Student: The target is a DUF86 domain-containing protein from Methanoculleus: MKRDSVYLAHILEEMEFIEAYFSGRSFEEIVRDEVMKRSVLRSLEVIGEASKNLSPEVRARYPDIPWNGMARMRDRLIHGYFSVRWELVLDVVQNEVPAAKPKIQAVYSALLSEEGRDR

The starting nanobody is: QVQLQESGGGLVQAGGSLKLSCTASGLAEDIIAMGWFRQIARKKREFVASIRVVFGLANYLDSVKGRFIISRDDAKNTLYLQMNSLKPEDTAVYYCAATEKPGPNMKESDVDYWGQGTQVTVSS

Co-folded model of the target and the binder:
Amino acid sequence: MKRDSVYLAHILEEMEFIEAYFSGRSFEEIVRDEVMKRSVLRSLEVIGEASKNLSPEVRARYPDIPWNGMARMRDRLIHGYFSVRWELVLDVVQNEVPAAKPKIQAVYSALLSEEGRDR
Amino acid sequence: QVQLQESGGGLVQAGGSLKLSCTASGLAEDIIAMGWFRQIARKKREFVASIRVVFGLANYLDSVKGRFIISRDDAKNTLYLQMNSLKPEDTAVYYCAATEKPGPNMKESDVDYWGQGTQVTVSS
């Protein structure tokens, strides 16, 4: 539980970065810019890795959050060993991250309350 | 060309359950989201549920939330709709849908591929 809140904080930090720098960007703006492409992929990798490290107990408690999909997203985004499906990356950035972030924020806040036992 | 085939419809008593399936065939590589719409007699098709293909984030019509569960099996290219606590007002033709278009919600106008529909009838 205490380690789970750290992983949730990492996920939220990356989702905030994605929203701050990539919301409102067009597909062309992202795919033409090697720094943006590498930045967004790195953020998605961190989200996936942190999601893998969440305890089974937290994942079972909050089944409405797509923990497994977040943890395994790399397999869905990459063709073979080097091609990225940028259409799907754009959808994650513009739709899945903004929709998931408030749900994950609520889980994070709940776990912090439990860890502190504050009421 | 993506083709969608539904199954699992039928007649059920109120309070009962059904599980719909939708198998996708063809070149589905660009599908961003899949979902279910329903058409109640003499009304426009209405959104029921959708699932996005990367995270698997689901969205539901408010009146079915908590009763219906959408899921997807990537290995089988199959979309499911588990319908629990069915009510007579759930009686409709249920259509599988898929889109290649990004967007926050799956609108009927954004659907690129439709199934043929499967009838669900909930008796009192």

Tutor: All structures and outcomes here are computed predictions, with no binding measurements behind them.

Student: Numbering each chain sequentially, what does F55N+G56I do in the nanobody's CDR2?

Tutor: It is predicted to impair binding severely. Originally, Phe55 lies against the target's Pro66, Met70, Met73, Val92 and Val97, and both replaced residues form backbone hydrogen bonds with target Glu96. Afterwards, the nanobody cannot be placed reliably. Lost hydrophobic packing is a plausible cause, but either replacement could be responsible. Neither is kept.

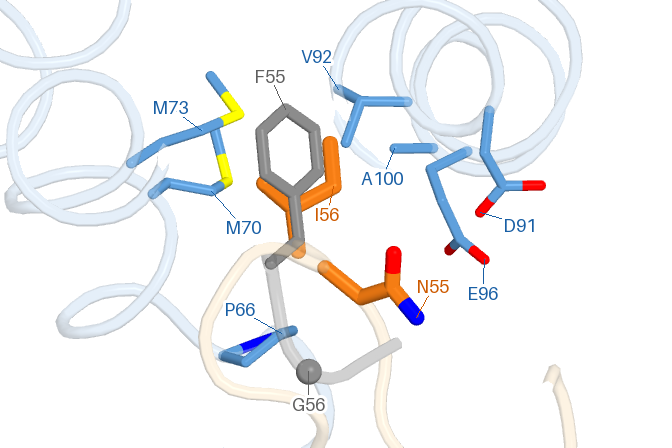
F55N+G56I near target Met70, Met73 and Glu96, with old side chains gray, new ones orange and target residues blue. Throughout, dashed lines are the polar contacts of just the one model drawn; the text goes by what most predictions agree on, which may be fewer bonds.

Student: What about V54N+F55S?

Tutor: This design is predicted to bind far more weakly than the start and is dropped. Binder Val54 normally nestles among target Met73, Leu77, Leu88 and Val92. With both positions polar, no dependable binding arrangement emerges, suggesting that this greasy surface needs nonpolar partners.

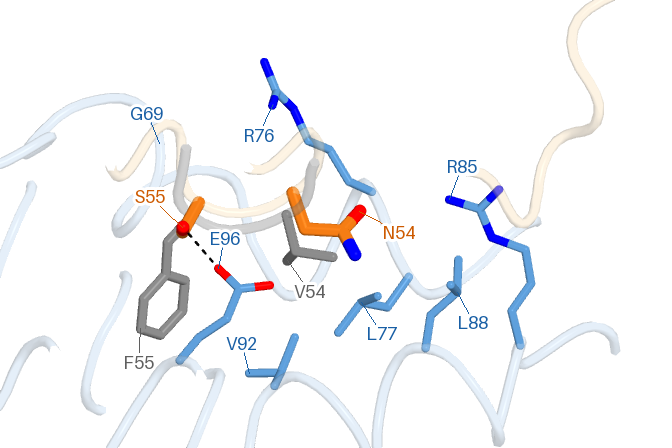
V54N+F55S near target Leu77, Leu88 and Val92.

Student: And E29M, in CDR1?

Tutor: Predicted binding is essentially unchanged. Methionine preserves the backbone hydrogen bond to target Arg85 and adds packing against that residue and His79, without evident benefit. Glu29 stays.

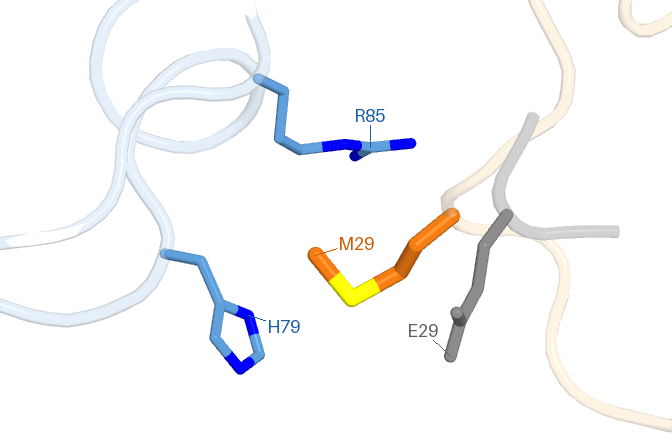
E29M beside target His79 and Arg85.

Student: How does I32S fare in the same loop?

Tutor: It underperforms in silico, so Ile32 stays. Isoleucine rests against target Leu88 and Asp91, which the smaller serine hardly reaches. Several CDR2 contacts also disappear, including a backbone hydrogen bond to target Arg76, so isoleucine's bulk may help seat the neighboring loop.

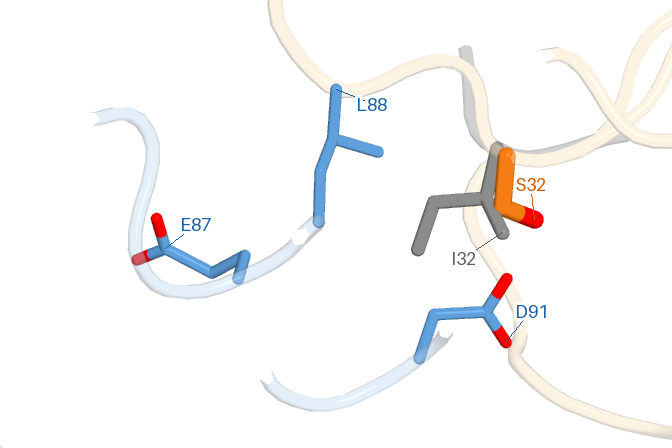
I32S beside target Glu87, Leu88 and Asp91.

Student: What happens with P102R, in CDR3?

Tutor: It is predicted to improve binding. Proline only grazes target Asp91, whereas arginine forms a salt bridge with target Glu87, packs against Leu90 and Asp91, and hydrogen-bonds to Gln94. A long, positive side chain seems to suit this acidic stretch of helix. This becomes the best design so far.

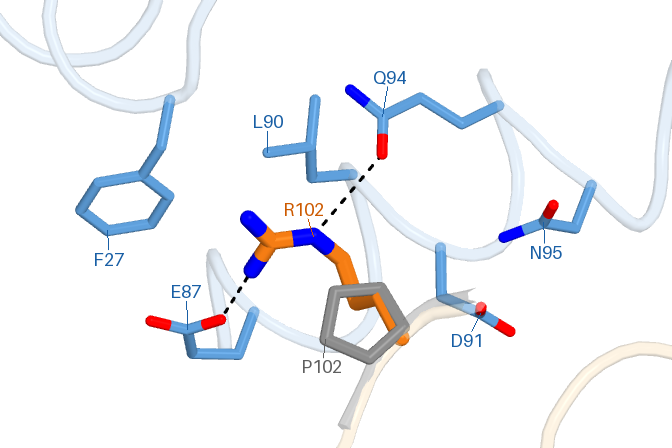
P102R with target Glu87, Leu90, Asp91 and Gln94.

Student: Suppose F55Y is added to that.

Tutor: The two designs are about level in silico. Tyrosine retains most of phenylalanine's packing, including target Met70 and Met73, so the site apparently accepts the hydroxyl. Binder Asp30 gains a salt bridge to target Arg85, while binder Val54 loses touch with target Leu77. The replacement is not kept.

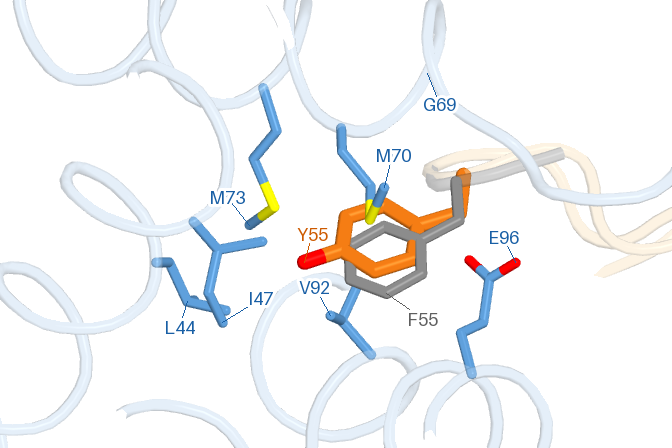
F55Y among target Gly69, Met70, Met73 and Val92.

Student: What does R52K do in CDR2?

Tutor: This design is predicted to bind more tightly, and R52K joins P102R. Lysine keeps the salt bridge to target Asp91 and the contact with Glu96, but leaves Asn95. Binder Gly103 gains a backbone hydrogen bond to target Asp91, while binder Val54 loses one to Glu96. The smaller charged group may let CDR3 settle closer.

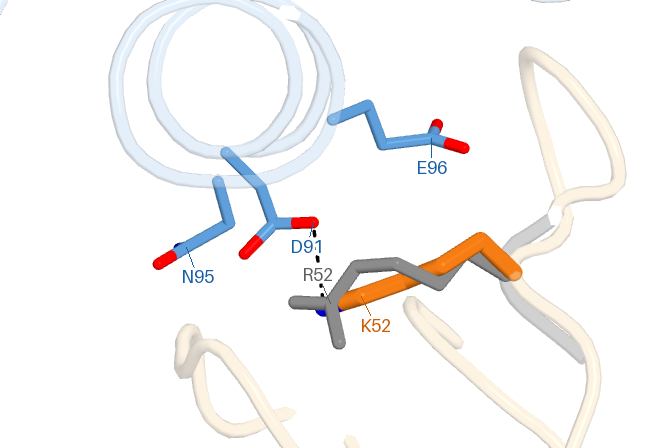
R52K beside target Asp91, Asn95 and Glu96.

Student: And V53S+F55M?

Tutor: It outperforms the best design so far in silico, and both replacements carry forward. Ser53 loses valine's backbone hydrogen bond to target Arg76. Met55 holds on to target Met70, Met73 and Glu96 but gives up Val92, Val97 and Ala100. Elsewhere, binder Glu29 gains a salt bridge to target Arg85. Flexible methionine may fit more comfortably, but these contacts do not clearly explain the gain, and neither replacement can take sole credit.

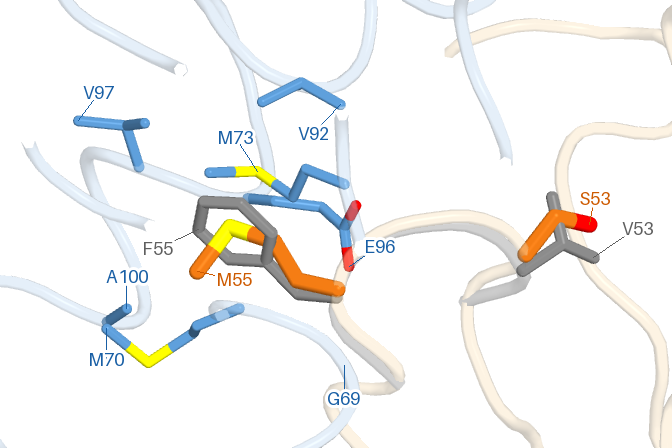
V53S+F55M with target Met70, Met73 and Glu96.

Student: Does E29D change anything?

Tutor: Predicted binding holds steady. Aspartate, though shorter, preserves both the packing and the salt bridge with target Arg85. Glu29 remains.

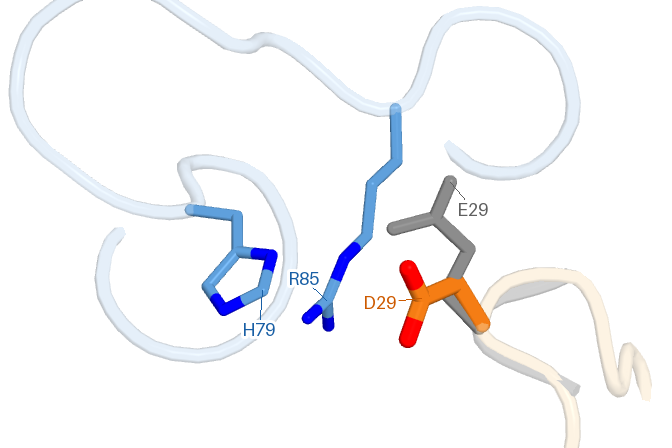
E29D near target His79 and Arg85.

Student: How about L57R, in CDR2?

Tutor: It makes little difference in silico and is not kept. Leucine lies along target Pro66, Glu96, Ala99, Ala100 and Lys103. Arginine exchanges much of that packing for a salt bridge to Glu96, which loses its backbone hydrogen bonds with binder Met55 and Gly56 but pairs with binder Lys52. The gains and losses may cancel.

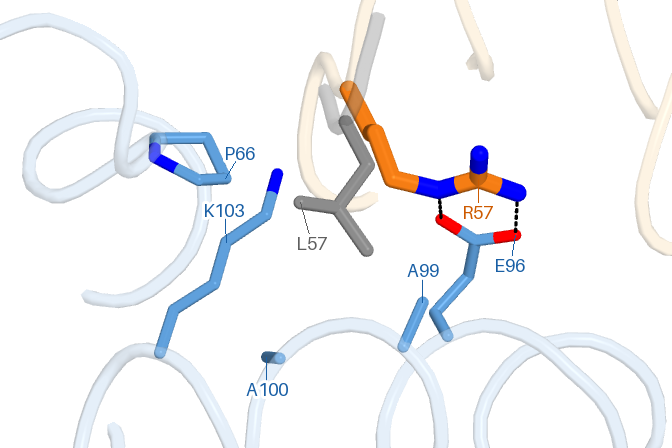
L57R beside target Glu96, Ala99 and Lys103.

Student: What if E29V removes that CDR1 charge?

Tutor: The prediction is about the same, so Glu29 stays. Valine makes no lasting target contact, but binder Asp30 takes over the salt bridge to target Arg85 and touches Leu88, which may compensate.

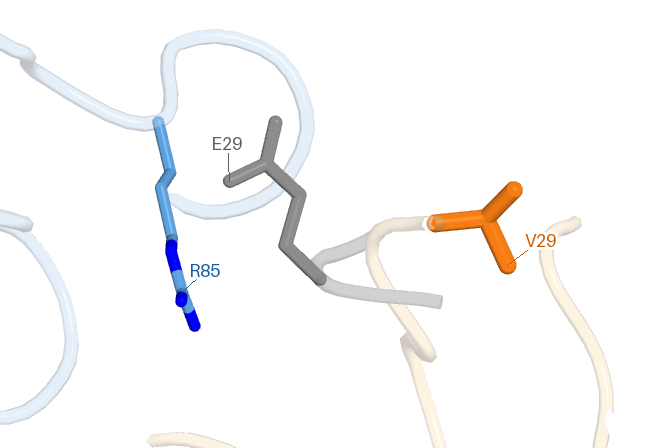
E29V near target Arg85.

Student: And E29S+V54Y?

Tutor: Together they are predicted to impair binding, and both are discarded. Ser29 trades the salt bridge with target Arg85 for a backbone hydrogen bond. Tyr54 still meets target Met73 and Val92, but loses Leu77, Leu88 and the backbone hydrogen bond to Arg76. Binder Asp74 also switches its salt bridge from target Arg76 to target Arg72. Since position 29 tolerates other replacements, tyrosine's bulk is the likelier cause, though it is not tested alone.

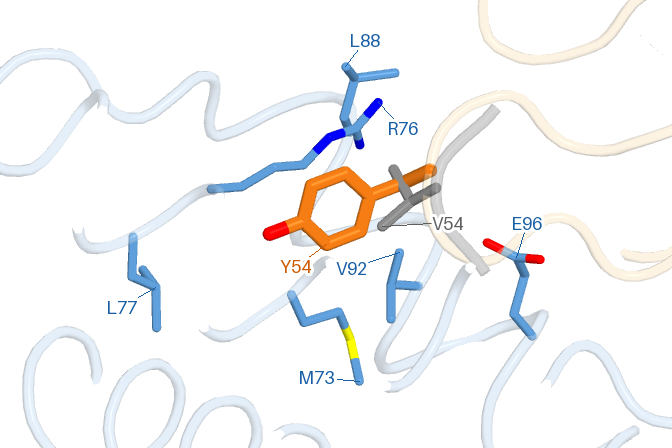
V54Y among target Met73, Arg76, Leu77 and Leu88.

Student: What comes of R102D?

Tutor: The nanobody is predicted to bind more weakly, so Arg102 stays. Aspartate loses the salt bridge to target Glu87 and the packing against Leu90, and puts negative charge beside target Asp91. The likely repulsion fits the idea that this patch prefers a positive partner.

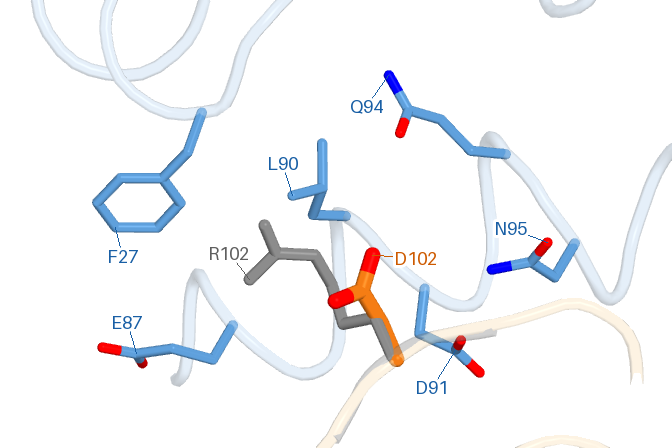
R102D with target Glu87, Leu90 and Asp91.

Student: How does G56E+G103H compare?

Tutor: It roughly matches the best design so far in silico. Glu56 gives up glycine's backbone hydrogen bond to target Glu96, instead touching target Gly69 and forming a salt bridge with Arg76. His103 keeps the backbone hydrogen bond to target Asp91 and adds one to Asn95. The new contacts bring no clear advantage, and both glycines remain.

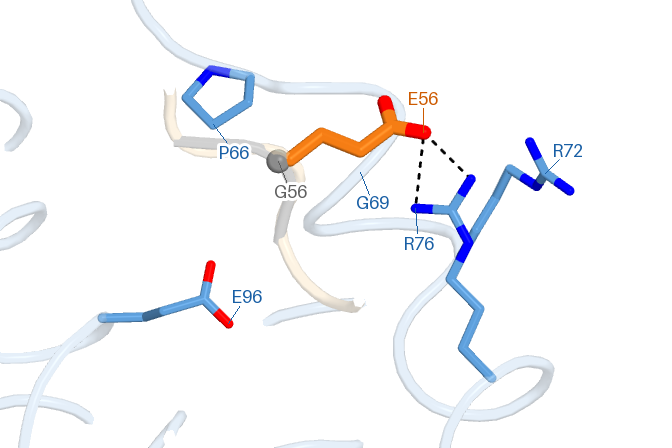
G56E near target Gly69, Arg76 and Glu96.

Student: And L57N?

Tutor: No appreciable change in binding is predicted, and Leu57 stays. Asparagine sheds leucine's packing but adds hydrogen bonds to target Glu96, while binder Met55 reaches target Val92 and Val97. Polar bonding can apparently stand in for packing here.

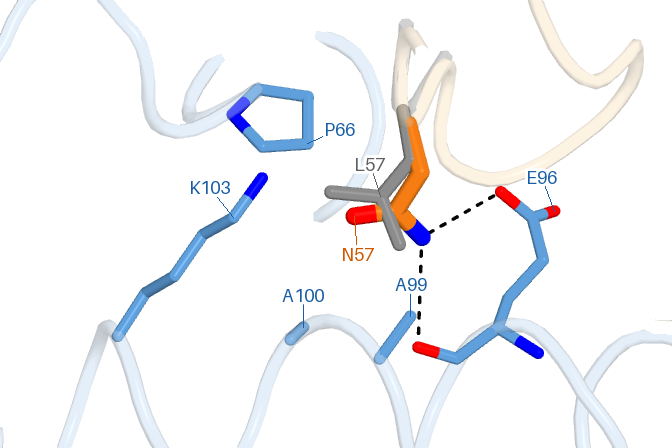
L57N beside target Pro66, Glu96 and Ala99.

Student: Which design is best overall?

Tutor: The one carrying R52K+V53S+F55M+P102R, which is predicted to bind far more tightly than the start and has a confidently modelled interface. Its sequence is: QVQLQESGGGLVQAGGSLKLSCTASGLAEDIIAMGWFRQIARKKREFVASIKSVMGLANYLDSVKGRFIISRDDAKNTLYLQMNSLKPEDTAVYYCAATEKRGPNMKESDVDYWGQGTQVTVSS

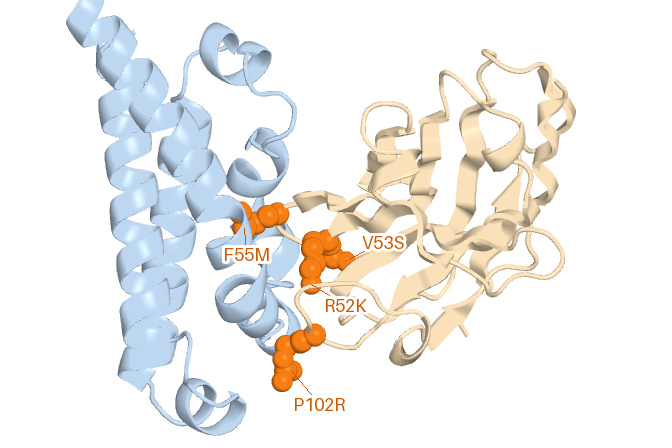
The whole final complex, with the target pale blue, the binder pale orange and side chains that differ from the start as orange spheres.

Student: So what does this target want from a binder?

Tutor: The predictions favor hydrophobic packing flanked by positive charge. Binder position 54 appears to suit compact valine, against target Met73, Leu77, Leu88 and Val92. Position 55 suits a sizable, largely nonpolar side chain against target Met70 and Met73: phenylalanine and tyrosine are comparable, and methionine paired with Ser53 fares best. Binder Ile32 covers target Leu88, and the CDR2 backbone hydrogen-bonds to target Glu96. For charge, the favored choices are binder Lys52 facing target Asp91 and binder Arg102 facing target Glu87. Binder positions 29 and 57 accept varied chemistry.

The predictions argue against an acid at binder position 102, shrinking Ile32 to serine, and combinations that put small polar residues at 55 or a bulky ring at 54.